Mutating an antibody Fv against Synechocystis slr0729

The target is the thylakoid-associated protein slr0729 from Synechocystis sp.: MTSTTPEIEALAADIGEQIAIDVAKWNLFLAEAHLHIPLAERVYPLLEKDELGRAGVEAALKDLSVAIGGGKVNISLLDALSSTMVNRLLTLLEEYQSKNF

The starting Fv is: VH: QVQLVQSGAEVKKPGASVKVSCKASGYTYTTTFIHWVRQAPGQGLEWMGRIHVKDGVTKYAPRLQDRVTMTRDTSTSTVYMELSSLRSEDTAVYYCARRSDYRSGTMGYWGQGTTVTVSS VL: DVVMTQSPLSLPVTLGQPASISCKSSQSLLLSDGSSSLNWFQQRPGQSPRRLIYEASKRASGVPDRFSGSGSGTDFTLKISRVEAEDVGVYYCMQKLKDLITFGQGTRLEIK

Co-folded model of the target and the binder:
């Protein structure tokens, strides 16, 4: 059982309802994919340390896996998101940081 | 190389306002915080607040929030700190500061400082 | 408010000898990844502050390895293994939790 702070859970909720997997015929929000909390946990330190940037966000996305093909193939979350979704995530994080840090 | 260049020294009377500028040059004018820190003669450092350059959202130290205003002009890569209702104890060197890169934390780059003298 | 308390406030040191400066915070500075949001700055006479240490123990670029930081949570230490003449100045700890920043009072290091 992970210990997740209310701040991480709040960020995860924002991520999970705004960012969607966009691979071929899929369109699935990260909350539905159960990836919003793991992603929030990886990007939240970037906000705390004032280290937010595209490279760090893409590294966090690359560190998470998405199973496709009935679980037979894994791709990174970075590969599962369109460039539009990656840009939206970066903007969401920038706005969250501006408001809360 | 990033440089923070501040406006020149100011002499003000009590009750006036002062507006100090901080211009970023080099790379990265984008999503980052610019902090303002002051230092009275012979005293320690006091954080005044910060501004998020991209959207202009500010946070101020509670002790100063009634008198300080920070703004930015993204077209010139310049932020401003204005302190109103000046008192003699506001005599200080005023610094702007920002992070130096993604892996070196807060306030890695500092401006040269702006001396503000408040005297009658 | 998070209060940062440094000791000693004045630190005369013999050239070539070690120096140690303590910083204590009124609240835990632990971040979500277990690191601590504690920074050390050096201000030489007549100069802008210069960052030495971030995340309690990581040296900033260009900082000599005779400077080291340690501690976690609420208790932190800056050490200089062998003080050199150029180390004269005032040393500040600084905390950044979320949206507020506070500095310690400063420790003046002098060669005796």
């Amino acid at each position: 059982m992970t210990s997740t702070t209310p701040e991480i859970e709040a960020l995860a909720a924002d991520i999970g309802e705004q960012i969607a997997i966009d691979v071929a015929k899929w369109n699935l929000f990260l909350a539905e994919a159960h990836l919003h909390i793991p992603l929030a946990e990886r990007v939240y330190p970037l906000l705390e340390k004032d280290e937010l940037g595209r490279a760090g966000v893409e590294a966090a996305l690359k560190d998470l896996s998405v199973a496709i093909g009935g679980g037979k193939v894994n791709i990174s979350l970075l590969d599962a998101l369109s460039s539009t979704m990656v840009n939206r995530l970066l903007t969401l994080l920038e706005e969250y940081q501006s408001k809360n840090f | 190389q990033v440089q923070l260049v501040q406006s020149g020294a100011e002499v003000k009377k009590p009750g006036a306002s002062v507006k100090v500028s901080c211009k970023a040059s080099g790379y990265t004018y984008t999503t980052t915080f610019i902090h303002w820190v002051r230092q009275a003669p012979g005293q320690g450092l006091e954080w005044m607040g910060r501004i998020h350059v991209k959207d202009g959202v500010t946070k101020y130290a509670p002790r100063l929030q009634d008198r300080v205003t920070m703004t930015r002009d993204t077209s010139t890569s310049t932020v401003y700190m204005e302190l109103s209702s000046l008192r003699s104890e506001d005599t200080a060197v005023y610094y702007c500061a920002r992070r130096s890169d993604y892996r070196s934390g807060t306030m890695g780059y500092w401006g040269q400082g702006t001396t503000v003298t408040v005297s009658s | 408010d998070v209060v940062m308390t440094q000791s000693p406030l004045s630190l005369p040191v013999t050239l070539g000898q070690p120096a140690s400066i303590s910083c204590k915070s009124s609240q835990s500075l632990l971040l979500s990844d277990g690191s601590s949001s504690l920074n050390w700055f050096q201000q030489r006479p007549g100069q802008s502050p210069r960052r030495l240490i971030y995340e309690a123990s990581k040296r900033a670029s260009g900082v000599p390895d005779r400077f080291s930081g340690s501690g976690s949570g609420t208790d932190f230490t800056l050490k200089i293994s062998r003080v050199e003449a150029e180390d004269v100045g005032v040393y500040y700890c600084m905390q950044k939790l979320k949206d507020l920043i506070t500095f310690g009072q400063g420790t003046r290091l002098e060669i005796k």

Numbering is sequential along each chain. Binder residues are marked VH or VL, and unmarked residues are the target's. The site has two main parts. The stretch from Pro45 to Gly53 meets CDR-L1, CDR-L2 and CDR-H3, while the C-terminal stretch from Glu94 to Phe101 meets CDR-H1, CDR-H2 and CDR-L3. All structures and outcomes here are a model's predictions, plausible but untested by experiment. Each variant is built on the template, the best design so far, which is initially the starting Fv.

Variant 1 changes VH aspartate 55 to asparagine and VH valine 57 to isoleucine in CDR-H2. The aspartate hydrogen-bonds to Ser98, which the valine only grazes. Predicted affinity is lower. The Fv docks differently, with VH Asn55 bonding to the Glu48 backbone and VH Ile57 against Lys49. The aspartate may help hold this loop at Ser98, though neither mutation is tested alone.

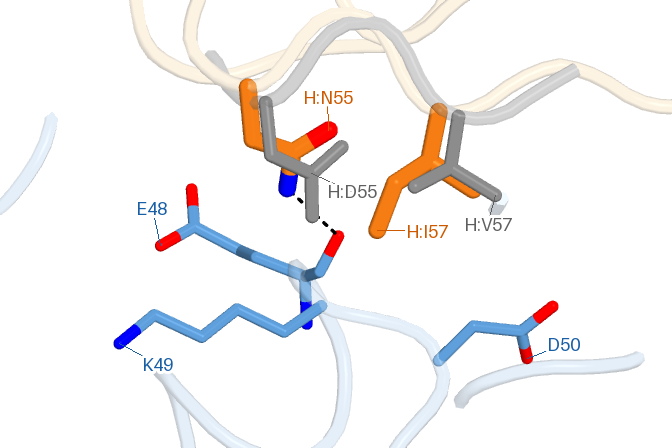
VH aspartate 55 to asparagine and valine 57 to isoleucine near Glu48, Lys49 and Asp50, template overlaid on the variant's pose, with old side chains gray, new ones orange and target residues blue. The close-ups each come from a single predicted structure, whose polar contacts are dashed; the text goes by what most predictions agree on, which may be fewer bonds.

Variant 2 changes VH threonine 31 to serine, VL aspartate 33 to glutamine and VL aspartate 99 to glycine. The old residues rest against Glu94, Pro45 and Phe101 respectively, and VL Asp33 forms a salt bridge with Lys49. The calculation disfavors the set. VH Ser31 and VH Tyr29 gain hydrogen bonds to Glu94, but VL Gln33 offers Lys49 only a neutral hydrogen bond. VL Leu31 loses its packing with Glu48 and Lys49, and VL Glu55 with Lys49. A looser hold on this lysine probably outweighs the gains.

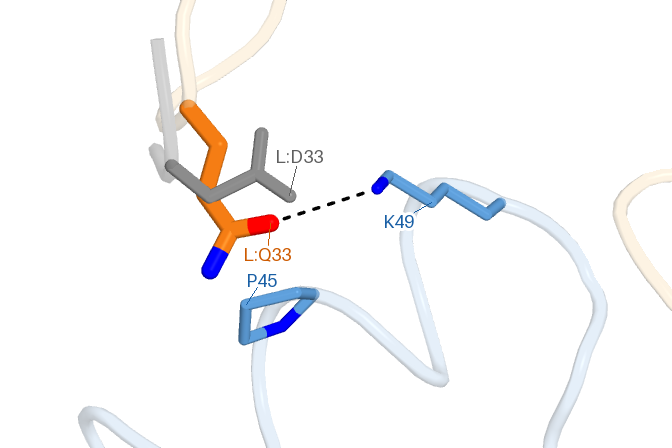
VL aspartate 33 to glutamine, with Pro45 and Lys49.

Variant 3 changes VL leucine 31 to glycine in CDR-L1, where the leucine lies against Glu48 and Lys49. Predicted affinity is far lower, and the model cannot place the Fv reliably. The leucine likely covers the hydrocarbon parts of these charged residues, which glycine cannot do.

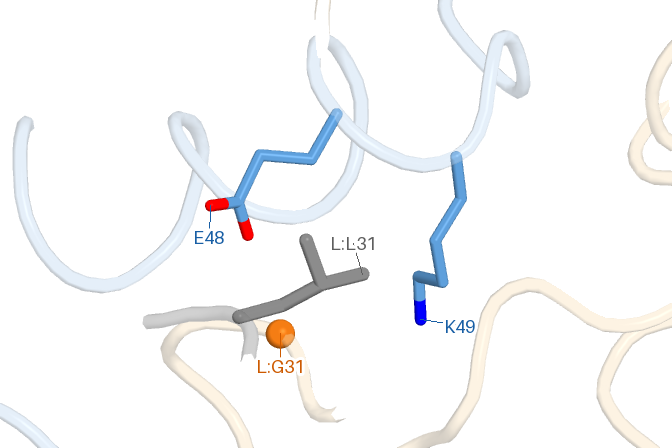
VL leucine 31 to glycine, with Glu48 and Lys49.

Variant 4 changes VH serine 100 to glycine, at a CDR-H3 position with no consistent target contact. The mutation is favored by the calculation and enters the template. Glycine makes no consistent contact either, and neighboring VH Arg99 loses its salt bridge to Asp50, so contacts do not explain the gain. Extra backbone freedom may suit the loop.

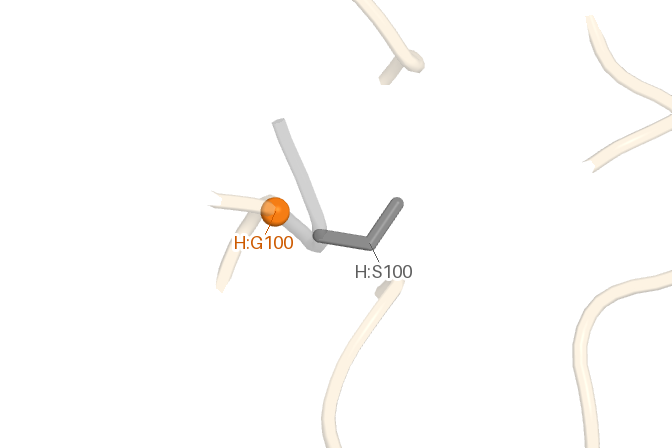
VH serine 100 to glycine, with no target residue near enough to draw.

Variant 5 changes VH glycine 105 to histidine and VL leucine 31 to asparagine. The glycine, in CDR-H3, brushes Lys49 and Glu51, and the leucine covers Glu48 and Lys49. The pair is predicted to weaken binding greatly. No dependable pose emerges. Losing the leucine could be enough, although histidine may also crowd the loop.

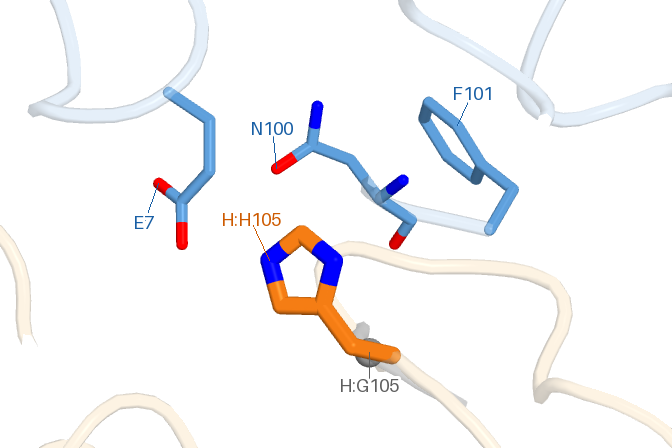
VH glycine 105 to histidine near Glu7, Asn100 and Phe101, template overlaid on the variant's pose.

Variant 6 changes VH lysine 59 to valine and VL leucine 31 to tyrosine. The lysine bonds from CDR-H2 to the Lys99 backbone, while the leucine sits on Glu48 and Lys49. Predicted affinity is much lower. In a different pose, VL Tyr31 meets Glu95, Ser98 and Lys99, and VH Val59 has no lasting contact. The ring may fit the leucine's place poorly, and a valine side chain cannot donate a hydrogen bond.

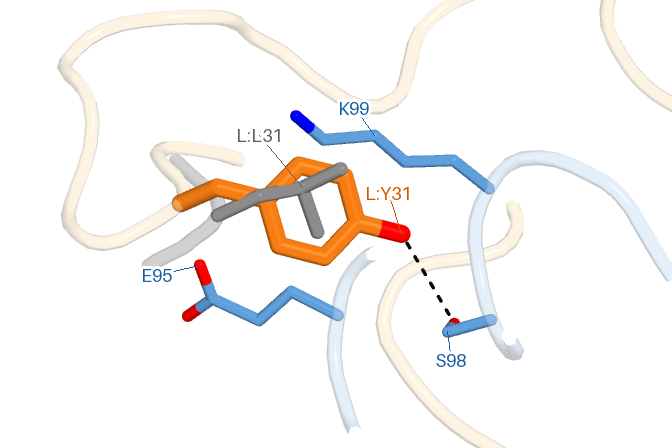
VL leucine 31 to tyrosine near Glu95, Ser98 and Lys99, template overlaid on the variant's pose.

Variant 7 changes VH histidine 52 to arginine, VL serine 32 to methionine and VL aspartate 99 to phenylalanine. The histidine contacts Ser98, the serine bonds to Glu48 through both backbone and hydroxyl, and the aspartate contacts Phe101. The calculation strongly disfavors them. VH Arg52 bonds to Ser98 and the Glu94 backbone, VL Met32 trades the hydroxyl bond for packing with Thr5, Ile8 and Tyr44, and VL Phe99 stays on Phe101. However, VH Arg50 and VH Asp55 lose their bonds to Ser98, and VH Phe33 leaves Phe101. The new contacts apparently displace more useful ones.

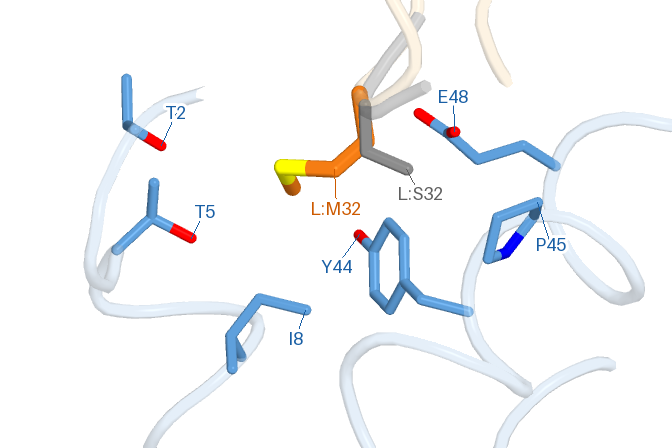
VL serine 32 to methionine, with Thr5, Ile8, Tyr44 and Glu48.

Variant 8 changes VH arginine 99 to phenylalanine and VH threonine 106 to glutamine in CDR-H3. The arginine bonds to the backbones of Asp50 and Leu52, and the threonine skims Lys49 and Asp50. Predicted affinity falls steeply. VH Phe99 lies on Asp50 and VH Gln106 bonds to the Lys49 backbone, but the pose shifts. Despite new hydrogen bonds elsewhere, VH contacts with Ser98, Lys99 and Phe101 are lost. The arginine's bonds, which a phenyl ring cannot make, probably help position the Fv.

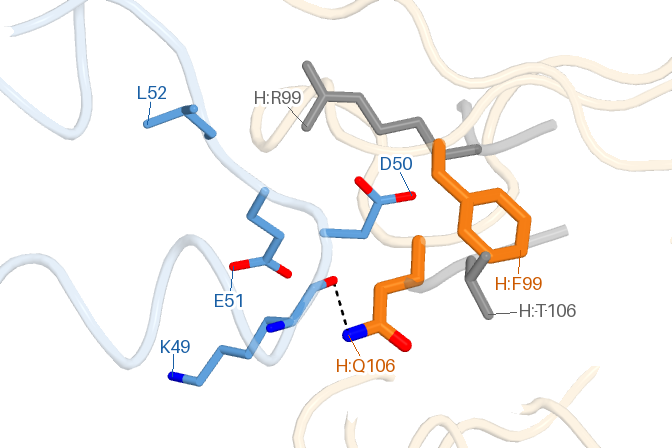
VH arginine 99 to phenylalanine and threonine 106 to glutamine, with Lys49 through Leu52.

Variant 9 changes VH threonine 31 to glutamate, VH arginine 50 to tyrosine and VL leucine 31 to methionine. The threonine touches Glu94, the arginine bonds to the backbones of Ser98 and Phe101, and the leucine covers Glu48 and Lys49. This set is heavily disfavored by the calculation, with no trustworthy pose. Repulsion from Glu94, lost backbone bonds and altered packing could each contribute.

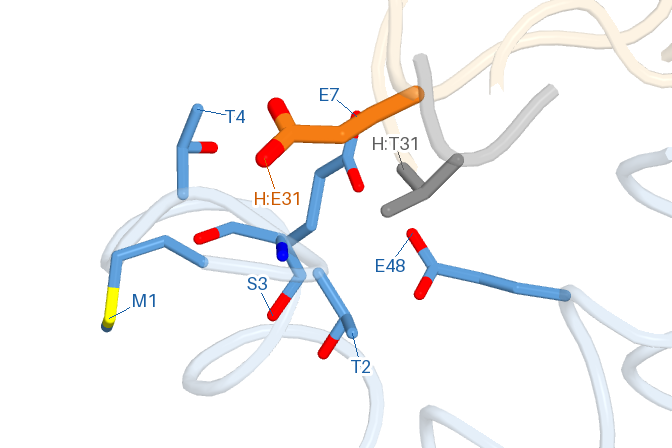
VH threonine 31 to glutamate near Met1 through Thr4, Glu7 and Glu48, template overlaid on the variant's pose.

Variant 10 changes VH arginine 103 to histidine, VL aspartate 33 to leucine and VL lysine 98 to asparagine. In the template, the arginine lies against Glu51, the aspartate pairs with Lys49, and the lysine pairs with Glu7 while touching Phe101. Binding is predicted to weaken sharply, and placement becomes uncertain. Removing the salt bridges is a plausible cause.

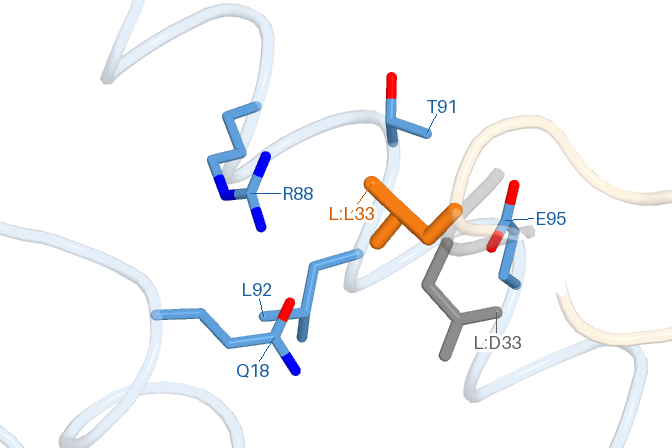
VL aspartate 33 to leucine near Gln18, Arg88, Thr91, Leu92 and Glu95, template overlaid on the variant's pose.

Variant 11 changes VH histidine 52 to threonine and VH valine 57 to threonine. Both old residues touch Ser98, the valine only lightly. The result is lower predicted affinity. The Fv reorients, leaving VH Thr52 loosely beside Glu48 and Asp50, and VH Thr57 against Asp50. Threonine may be too small to replace a ring against Ser98.

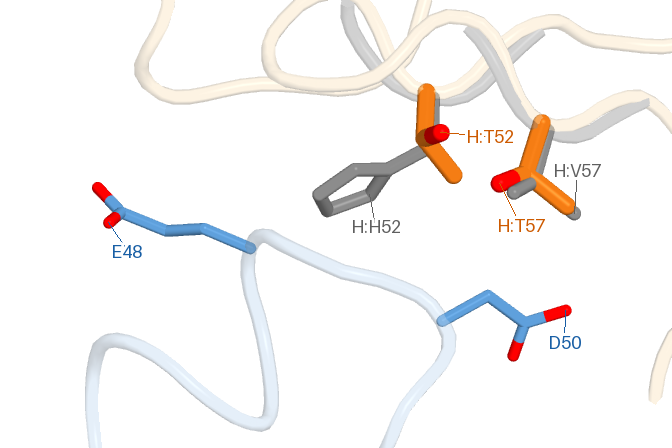
VH histidine 52 to threonine and valine 57 to threonine near Glu48 and Asp50, template overlaid on the variant's pose.

Variant 12 changes VH threonine 31 to serine, VL lysine 96 to methionine and VL aspartate 99 to glycine. The threonine contacts Glu94, the lysine grazes Glu48 and Phe101, and the aspartate rests on Phe101. Predicted affinity is far lower, without a reliable pose. The serine and glycine also appear in the milder loss of variant 2, which casts suspicion on the methionine without isolating it.

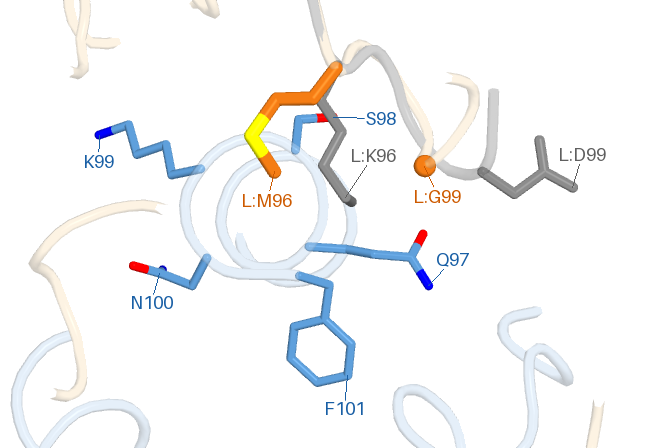
VL lysine 96 to methionine and aspartate 99 to glycine near Gln97 through Phe101, template overlaid on the variant's pose.

Variant 13 changes VL leucine 31 to lysine, at the contact with Glu48 and Lys49. The calculation disfavors it by a wide margin and finds no convincing pose. Although lysine could in principle pair with Glu48, it would also approach Lys49. Together with the glycine result, this suggests a need for nonpolar bulk of leucine's shape.

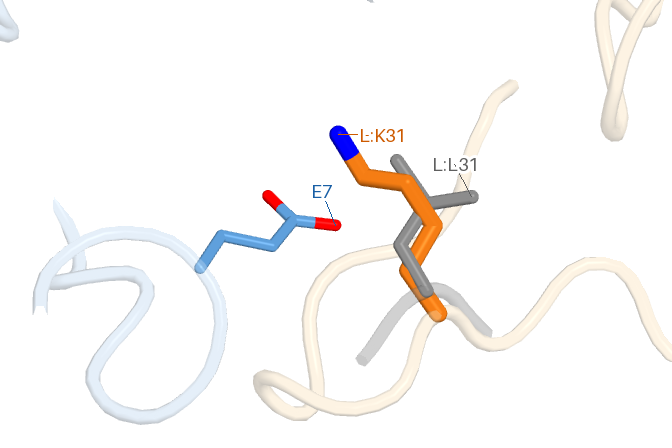
VL leucine 31 to lysine near Glu7, template overlaid on the variant's pose.

Variant 14 changes VH valine 57 to isoleucine and VH arginine 103 to proline. The valine brushes Ser98, and the arginine lies against Glu51. Predicted affinity is higher, and both mutations join the template. VH Ile57 lightly touches Ser98 and Lys99, and VH Pro103 only just reaches Glu51. Such faint contacts explain little, though proline may stiffen CDR-H3 in a useful shape. The isoleucine's presence here points to the asparagine as the likelier problem in variant 1.

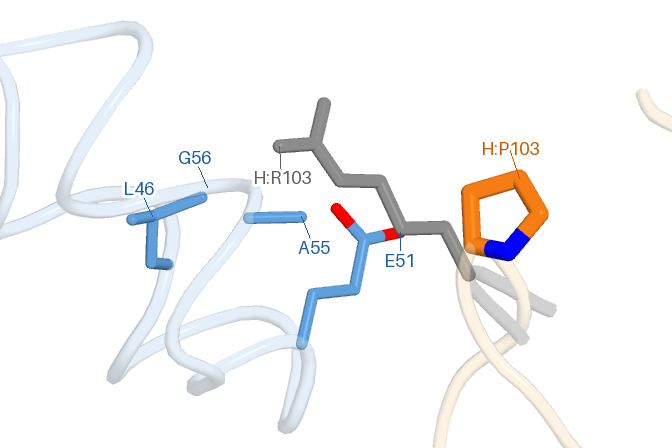
VH arginine 103 to proline, with Leu46, Glu51, Ala55 and Gly56.

Variant 15 changes VH threonine 32 to isoleucine, VH histidine 52 to phenylalanine and VL leucine 30 to valine. The threonine skims Asp50, the histidine rests on Ser98, and the leucine's backbone bonds to Thr2. The set is predicted to strengthen binding and is carried into the template. VH Phe52 keeps the Ser98 packing, while the other two make no persistent contact. Given the arginine and threonine variants, a ring seems to suit VH position 52, but the gain cannot be assigned to one mutation.

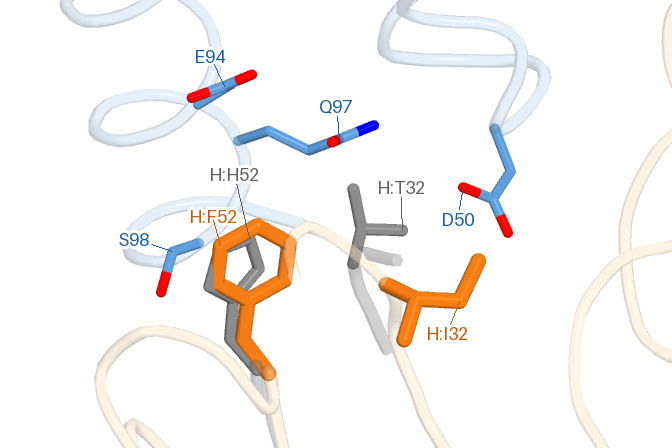
VH histidine 52 to phenylalanine and threonine 32 to isoleucine, with Asp50, Glu94, Gln97 and Ser98.

Variant 16 changes VH threonine 106 to phenylalanine, where the threonine lightly touches Lys49 and Asp50. Predicted affinity is about the same, so the template stands. The ring packs against both residues, but VL Lys98 loses its packing with Phe101, and the effects may cancel.

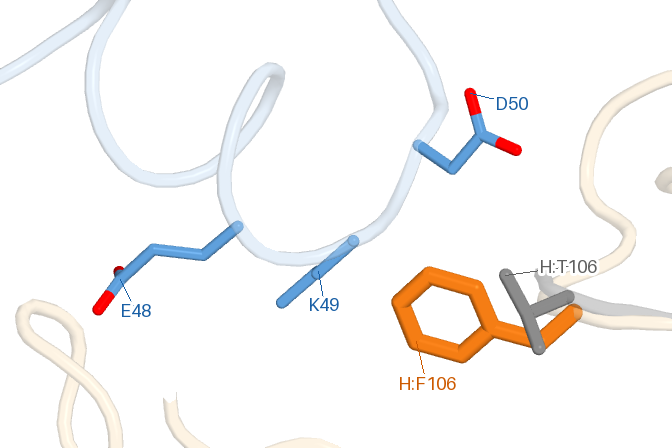
VH threonine 106 to phenylalanine, with Glu48, Lys49 and Asp50.

Variant 17 changes VH threonine 106 to arginine, VL lysine 98 to methionine and VL aspartate 99 to glutamate. The threonine grazes Lys49 and Asp50, the lysine contacts Asn100 and Phe101, and the aspartate contacts Phe101. The calculation shows no clear preference, and the template is kept. VH Arg106 bonds to the Glu48 backbone and lies along Lys49 and Asp50. VL Met98 preserves the lysine's packing, VL Glu99 only brushes Asn100, and VH Lys59 picks up Phe101. Gains and losses appear to balance.

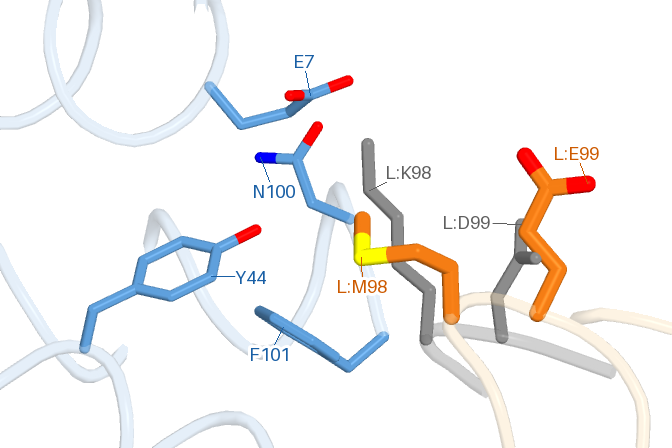
VL lysine 98 to methionine and aspartate 99 to glutamate, with Glu7, Tyr44, Asn100 and Phe101.

The best design overall is variant 15: VH: QVQLVQSGAEVKKPGASVKVSCKASGYTYTTIFIHWVRQAPGQGLEWMGRIFVKDGITKYAPRLQDRVTMTRDTSTSTVYMELSSLRSEDTAVYYCARRGDYPSGTMGYWGQGTTVTVSS VL: DVVMTQSPLSLPVTLGQPASISCKSSQSLVLSDGSSSLNWFQQRPGQSPRRLIYEASKRASGVPDRFSGSGSGTDFTLKISRVEAEDVGVYYCMQKLKDLITFGQGTRLEIK

In VH it carries threonine 32 to isoleucine, histidine 52 to phenylalanine, valine 57 to isoleucine, serine 100 to glycine and arginine 103 to proline, and in VL leucine 30 to valine. Its predicted affinity is far higher than that of the starting Fv, and its interface is modelled with confidence.

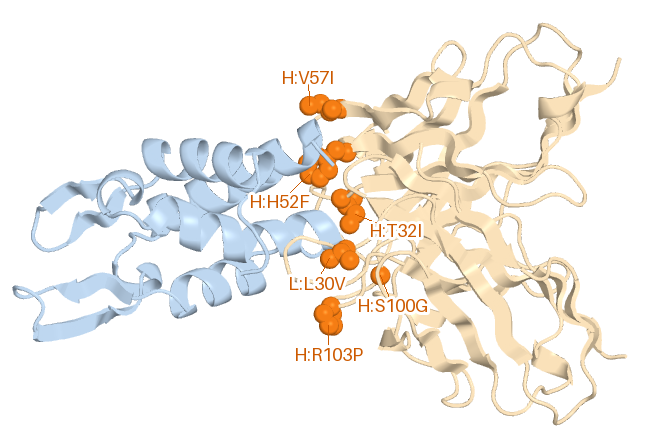
The whole final complex, target pale blue and binder pale orange, with side chains that differ from the start as orange spheres.

The predictions favor a binder that holds both parts of the site. At Glu48 and Lys49, the clearest preference is for nonpolar VL Leu31, since every variant replacing it fares far worse, including the single mutations. Around it, the favored design keeps a hydroxyl at VL Ser32 for Glu48, acids at VL Asp33 and VL Glu55 for Lys49, and VH Arg99 as a donor to the Asp50 and Leu52 backbones.

At the C-terminal stretch, the predictions favor rings at VH positions 33 and 52, donors to the target backbone at VH Arg50 and VH Lys59, an acceptor for Ser98 at VH Asp55, and VH Lys54 opposite Glu94. These preferences are less certain, resting on combined mutations or on contacts that simply persist.

The computed gains come with little new contact and may reflect loop shape, particularly with glycine and proline in CDR-H3. VH position 106 accepts phenylalanine or, in combination, arginine without clear benefit. The predictions argue against removing the charge pairing at Lys49, giving up hydrogen bonds to the target backbone, or adding contacts that displace those around Ser98 and Phe101.